The target is 4-diphosphocytidyl-2C-methyl-D-erythritol kinase from the Bacillus cereus group.

Target sequence: MVKGTYANETGRALEKRVANLLDSYGFKTISEREYNKNPEKHGSEVLLTNVKYLNIYGQPGKSEFMLCSRKYNMQLRIECKWQQSSGSVDEKYPYLLLNCVEAMPEKEVIIIVDGGGARKGAVAWLKNNAKTVKNKNIRVINFEKFKDWTRYAFREDNVEKII

Starting nanobody, numbered sequentially along the chain: DVQLVESGGGSVQAGGSLRLSCAASGKTSSIRFMGWFRQAPGKEREGVAAGLIKQKIFYYADSVKGRFTVSLDNAENTVYLQMNSLKPEDTALYYCAARVSGDSDQPGGLGMDYWGQGTQVTVSS

Co-folded model of the target and the binder:
Amino acid sequence: MVKGTYANETGRALEKRVANLLDSYGFKTISEREYNKNPEKHGSEVLLTNVKYLNIYGQPGKSEFMLCSRKYNMQLRIECKWQQSSGSVDEKYPYLLLNCVEAMPEKEVIIIVDGGGARKGAVAWLKNNAKTVKNKNIRVINFEKFKDWTRYAFREDNVEKII
Amino acid sequence: DVQLVESGGGSVQAGGSLRLSCAASGKTSSIRFMGWFRQAPGKEREGVAAGLIKQKIFYYADSVKGRFTVSLDNAENTVYLQMNSLKPEDTALYYCAARVSGDSDQPGGLGMDYWGQGTQVTVSS
């Protein structure tokens, strides 16, 4: 095992691990920009990257991913928040939550918090307030729990049946 | 529907304080999300503070964080913006805006259903 590979994990880490995991379930990764050039070319089971929205102030924002699945009847916005030390990322959690609720159109949102550096009070605040939102399903989990979620979410008995 | 009326603007010296009020009337129980916005001459309108009214969760622009505070008066359907340590760069026309409950298929932009007419804040050095 090469030490440089582990030391560089933070530069490519969480987003690449999310994309690789979802690819293993058949969700092919493509940027939203490229997808929009020819949506019909890419099928119904895709993981979009760099997904735009207009934030709570009407300014440009982007999420790392959006999972689109006809098979599982899912349009899921995925935000990845990697932080190895306390600081700027967890200071933006109120902004993130408000965007998830009021700006992003998706009814399903997963916020993946990992890296071990986020302040425990900030993560607890985000989890507790995400639960109070009634019109959306907003989950706040680390990557290991995201893996557990994918095992339940993408089971064969969850496949959407066409009537 | 909803009417929003701002008040409390005026002229102050740098370092001073002002409190803006946004009085809501009409179908105010439908208000979900409210914000304060401002526009200085020659600049685009920018968000100052916004949040979920019932959950009392607010976010502030970096330029005003620690100086401005949003508060609510539930009995009078009024949202306040307390502005402390004012700077000349805070000079602007300040607007209150609201989004109401219901399906939100609307695309981006500012995303607000109702706007007040604005109240002027002028901070001199």

All structures here were modeled rather than measured, so every effect on binding is a prediction.

The first round combined Q55Y, I57E, Y59V and G109L, and the calculation strongly disfavored it. In the starting design, binder I57 packed against target L98, W125 and N129, while binder Y59 lay against target Y57, P94 and Y95 and hydrogen-bonded to K92. Binder Q55 and G109 only grazed the target. The variant had no reliable pose, but putting a charge on a largely hydrophobic patch and removing the neighboring ring were plausible costs.

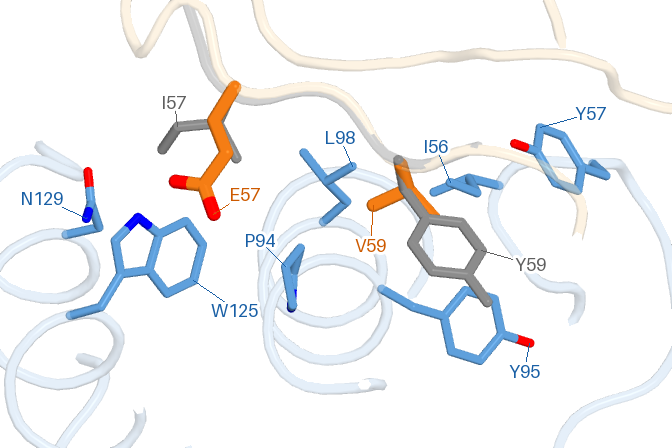
Y59V and I57E overlaid on the starting pose near target Y57, Y95, L98 and W125, with old side chains gray, new ones orange and target residues blue. Throughout, dashed lines are the polar contacts of just the one model drawn; a bond that most other predictions lack is treated as absent in the text.

Round two tried G102F and S104P in the binder's CDR3 loop, leaving it far less likely to bind, by the model. Neither original residue had a steady target contact, and the variant could not be placed with confidence, so the contacts offered no explanation.

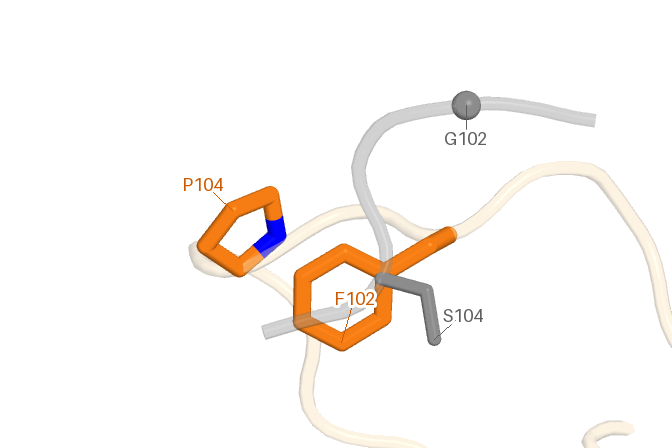
G102F and S104P overlaid on the starting pose, with no target residue close enough to draw.

Pairing G102F with I57V in round three was also heavily disfavored by the calculation. Valine kept the hydrophobic character of binder position 57 while shortening it by a carbon. With no dependable pose, it was unclear why this pair fared so badly.

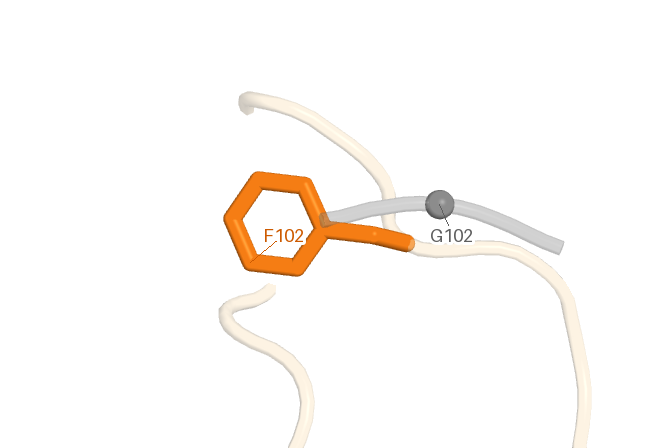
G102F overlaid on the starting pose, with no target residue within drawing range.

F33W, I57W, Y59E and R99Y came next, and the model rated binding much less likely. Binder F33 had packed against target I56 and E102, and binder R99 had held E102 through a salt bridge and a hydrogen bond to its backbone. Tyrosine could not supply that positive charge, and the tryptophans may have crowded the interface, though no clear pose emerged to check.

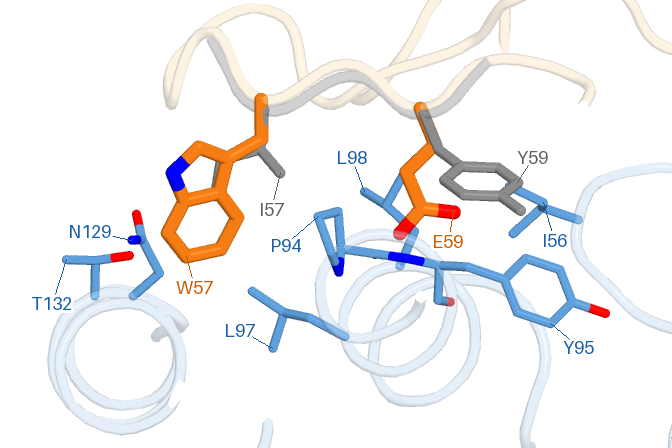
Y59E and I57W overlaid on the starting pose near target P94, Y95, L98 and N129.

In round five, I57V returned with D105N, and the calculation came down strongly against them. Binder D105, in CDR3, had no lasting contact with the target. Both mutations were chemically mild, and the old contacts did not account for the loss of a credible pose.

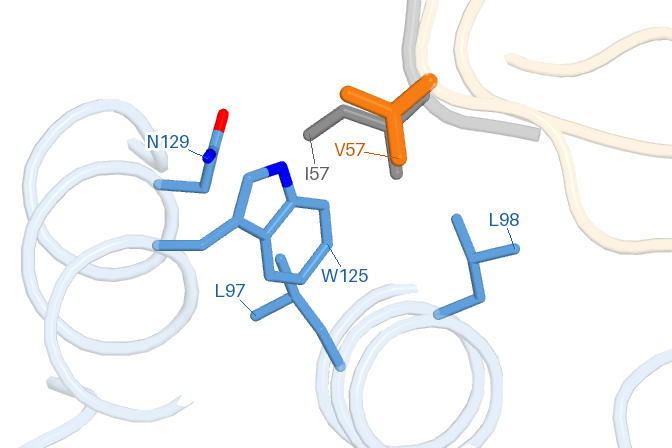
I57V overlaid on the starting pose beside target L97, L98, W125 and N129.

Round six brought L52F, Y59S, R99Q and L110V, a set far less likely to bind, by the model. Binder L52 in CDR2 had nestled against target L98, V101 and E102, whereas binder L110 had no stable contact. Serine removed the ring at 59 and glutamine removed the charge at 99. Either might have helped leave the variant without a settled pose.

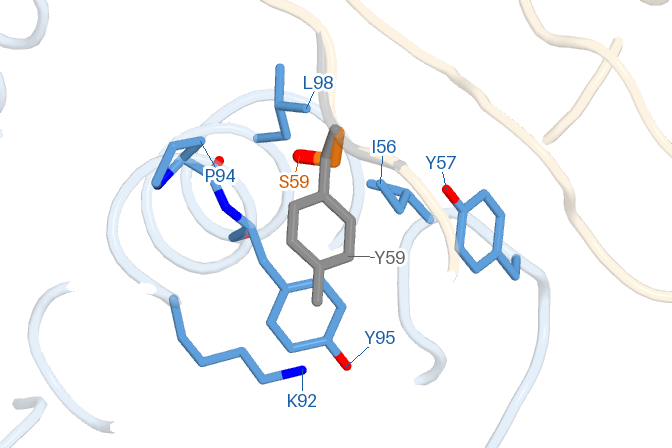
Y59S overlaid on the starting pose near target Y57, K92, P94 and Y95.

The seventh round, A50K with G109F, was sharply disfavored by the calculation. Binder A50 had rested its methyl group on target Y57, and binder G109 had just brushed target L54. A long, charged lysine may have fitted poorly in alanine's place, but no trustworthy pose was found to show it.

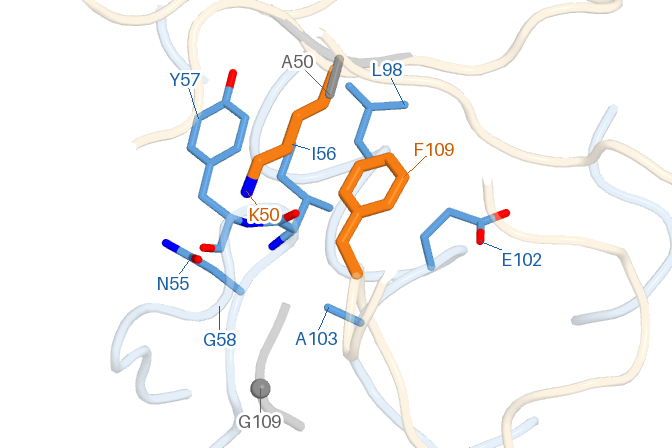
G109F and A50K overlaid on the starting pose near target N55, I56, Y57 and E102.

With R32H, F33Y, A50W and Y59W in round eight, the binder was again much less likely to bind, by the model. Binder R32 in CDR1 had formed a salt bridge with target E102, which a mostly neutral histidine would struggle to keep. Positions 50 and 59 both touched target Y57, so two tryptophans may have been too bulky there. The placement remained uncertain.

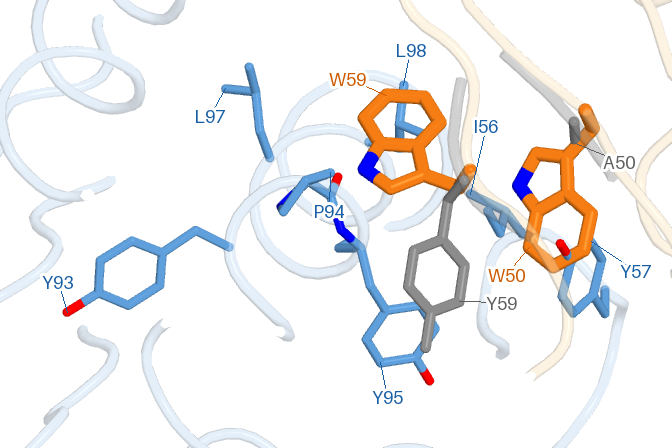
Y59W and A50W overlaid on the starting pose around target I56, Y57, P94 and Y95.

Round nine introduced R32I, I57R, Y59R and L110I, which the calculation disfavored by a wide margin. It removed the charge that binder R32 had offered target E102 and put arginines where CDR2 had met target P94, Y95, L98 and W125. Burying charge on such a surface is usually costly, a possible reason that no convincing pose appeared.

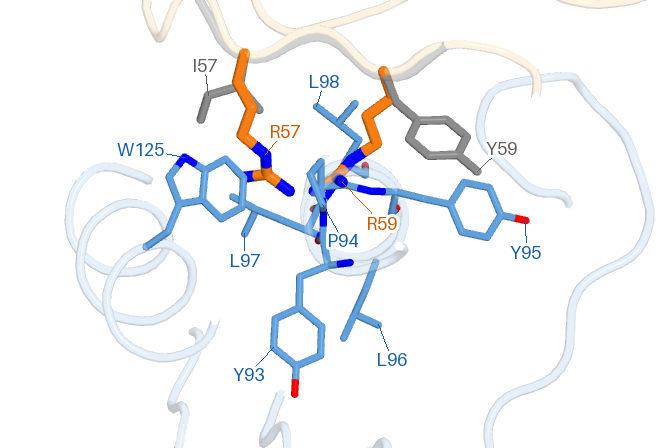
Y59R and I57R overlaid on the starting pose near target P94, Y95, L98 and W125.

For R32Y, Y59F, R99Y and L110W in round ten, the modeled likelihood of binding fell steeply. Both binder arginines that paired with target E102 were gone, as was the hydroxyl on binder residue 59, which had hydrogen-bonded to target K92. The added aromatics apparently did not make up for these losses, and the model found no firm pose.

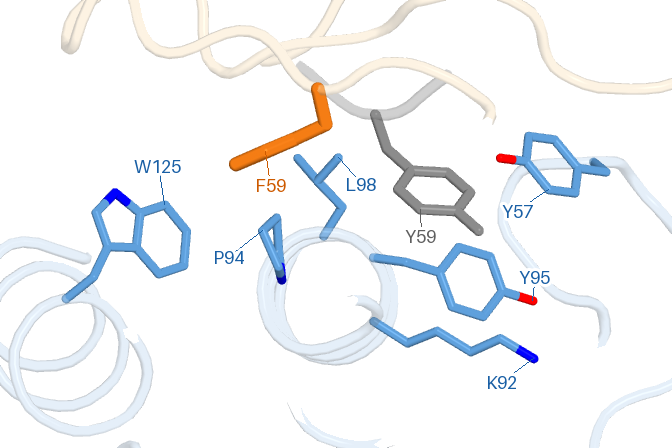
Y59F with target Y57, K92, P94, Y95, L98 and W125.

Round eleven paired Y59H with G102F and was strongly favored by the calculation. Binder H59 gave up the tyrosine's contacts with target K92 and P94, but kept its backbone hydrogen bond to target Y57 and its packing on Y57 and Y95. It also gained a further hydrogen bond to Y57, which suited a compact ring with polar nitrogens. Binder F102 reached target N135, where glycine had made no steady contact.

Since G102F had appeared in two losing variants, its value may have depended on its partners, and neither mutation was tested alone. This became the best design so far, and both were carried forward.

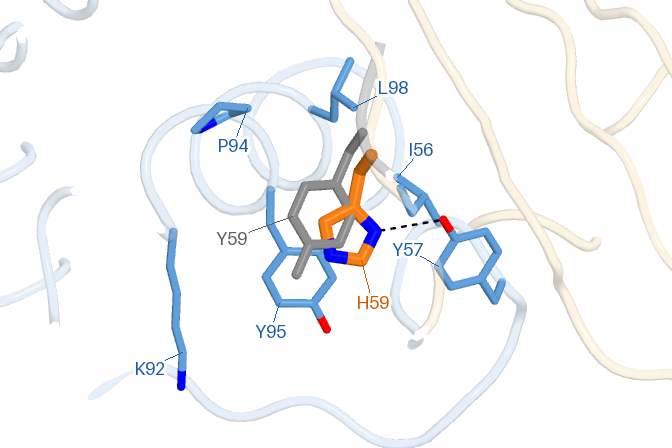
Y59H with target I56, Y57, K92, P94, Y95 and L98.

Round twelve added H59F, P107D, G108L and L110I to that design and made it far less likely to bind, by the model. Phenylalanine lacked the histidine's hydrogen-bonding nitrogens. In CDR3, binder P107 had packed on target L54, G108 had bonded backbone to backbone with target A103, and L110 had skimmed target L54 and G58. Replacing proline and glycine may have reshaped this loop, although the pose was too uncertain to tell.

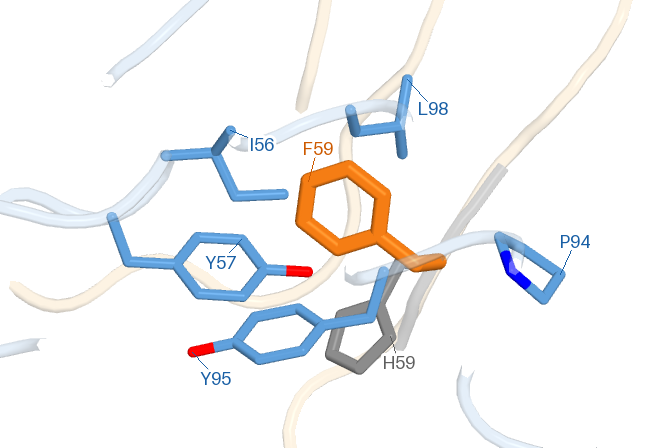
H59F overlaid on the earlier pose near target Y57, P94 and Y95.

The calculation strongly disfavored round thirteen's F33E and G108Y. The first mutation put a negative charge where binder F33 had packed against target I56 and the acidic E102, inviting repulsion. The second placed a large ring where the binder's backbone closely approached target A103. Either could explain the lack of a well-defined pose.

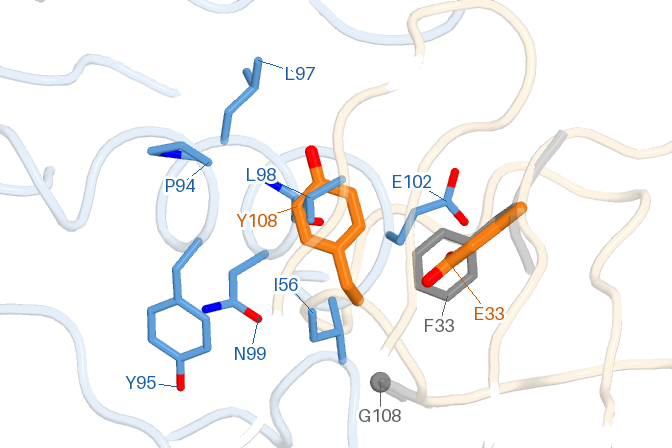
G108Y and F33E overlaid on the earlier pose near target I56, L98 and E102.

A50V, I57N, D103E and G109S made up round fourteen, and binding became much less likely, by the model. Binder I57 had been touching target P94, L98, W125 and N129, a mostly nonpolar site probably ill suited to asparagine. The other mutations altered binder residues that packed on target Y57, formed a salt bridge with target K107 and bonded to the backbone of target N55. No reliable pose showed which mattered.

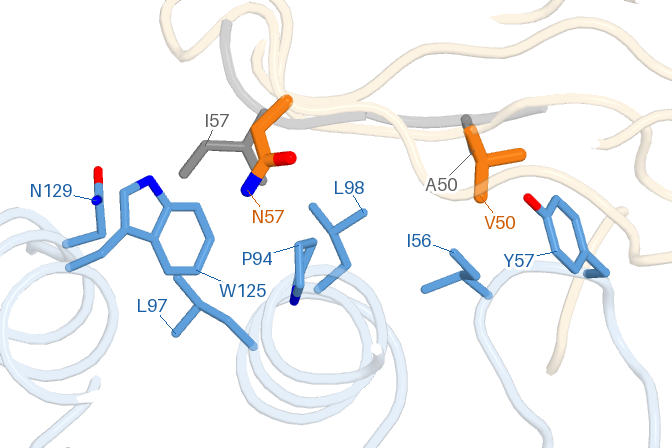
I57N and A50V overlaid on the earlier pose near target Y57, P94, L98 and W125.

Round fifteen tested I57Y with F102T, and the calculation heavily disfavored the pair. This time a pose could be read. The binder's new tyrosine still packed on target P94, L98 and W125 but lost N129, while threonine at 102 lost the contact with target N135 and gained no steady replacement. A larger ring at 57 or too little reach at 102 could have been responsible.

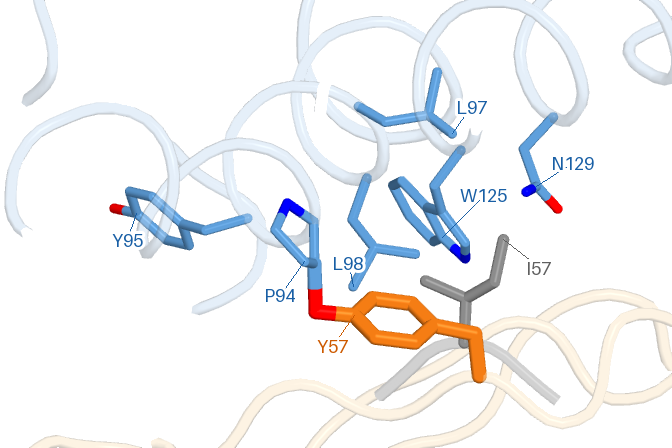
I57Y with target P94, Y95, L97, L98, W125 and N129.

Round sixteen combined I57V, D103S, S104P and G109L, and was favored by the calculation over the best design so far. Binder V57 kept target P94, L98 and W125 and traded N129 for L97, giving it a more hydrophobic setting. Binder P104 packed on target P105, where serine had made no lasting contact. Binder L109 shifted its backbone hydrogen bond from target N55 to I56, and its side chain packed on target I56 and Y57.

Elsewhere, binder Y60 and A61 gained backbone hydrogen bonds to target Y57, and binder F102 met target E102. The losses were the salt bridges from binder D103 to target K107 and from binder R32 to target E102, along with binder A50's packing on target Y57. I57V, S104P and G109L had each appeared in losing variants, which suggested that context mattered. All four mutations were kept, and none could be credited individually.

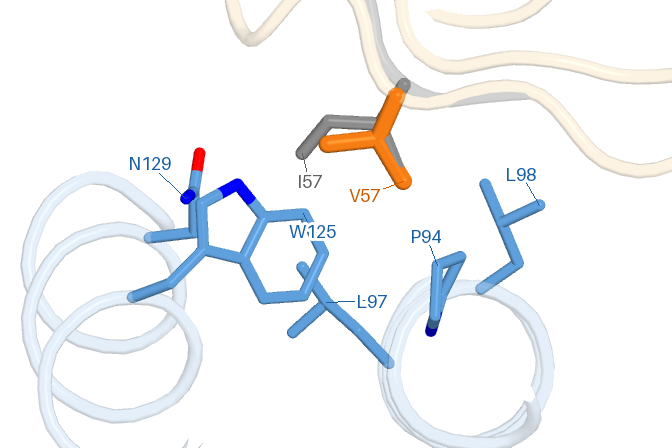
I57V with target P94, L97, L98, W125 and N129.

That design was the best overall, carrying I57V, Y59H, G102F, D103S, S104P and G109L. By the model, it was far more likely to bind than the start, and its interface was predicted with confidence.

Final sequence: DVQLVESGGGSVQAGGSLRLSCAASGKTSSIRFMGWFRQAPGKEREGVAAGLIKQKVFHYADSVKGRFTVSLDNAENTVYLQMNSLKPEDTALYYCAARVSFSPDQPGLLGMDYWGQGTQVTVSS

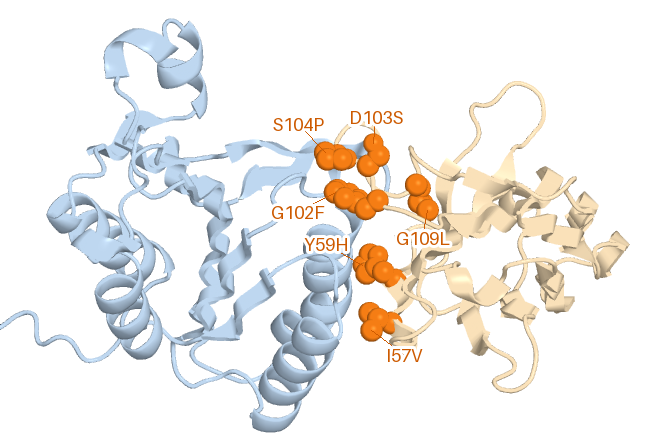
The whole final complex, with the target pale blue, the binder pale orange and side chains that differ from the start as orange spheres.

For this target, the predictions favored a binder that surrounded target Y57, with a histidine at binder position 59, backbone hydrogen bonds from 59 to 61 and a leucine at 109. The target's helical patch around L98 suited modest aliphatic side chains, with binder V57 against P94, L97, L98 and W125 and binder L52 against L98 and V101. Target E102 was held by the positive charge of binder R99, the ring of F33 and a backbone bond from G108. In CDR3, the favored design had an aromatic at 102 against target E102, A103, P105 and K136, and prolines at 104 and 107 against target P105 and L54, respectively.

The predictions went against variants with charged, polar or aromatic residues at binder 57, bulk at 50 or 108, an acid at 33, or no arginine at 99, though each came with other mutations. Binder R32 and K54 ended up near the like-charged target K134, so more positive charge there would probably be unhelpful.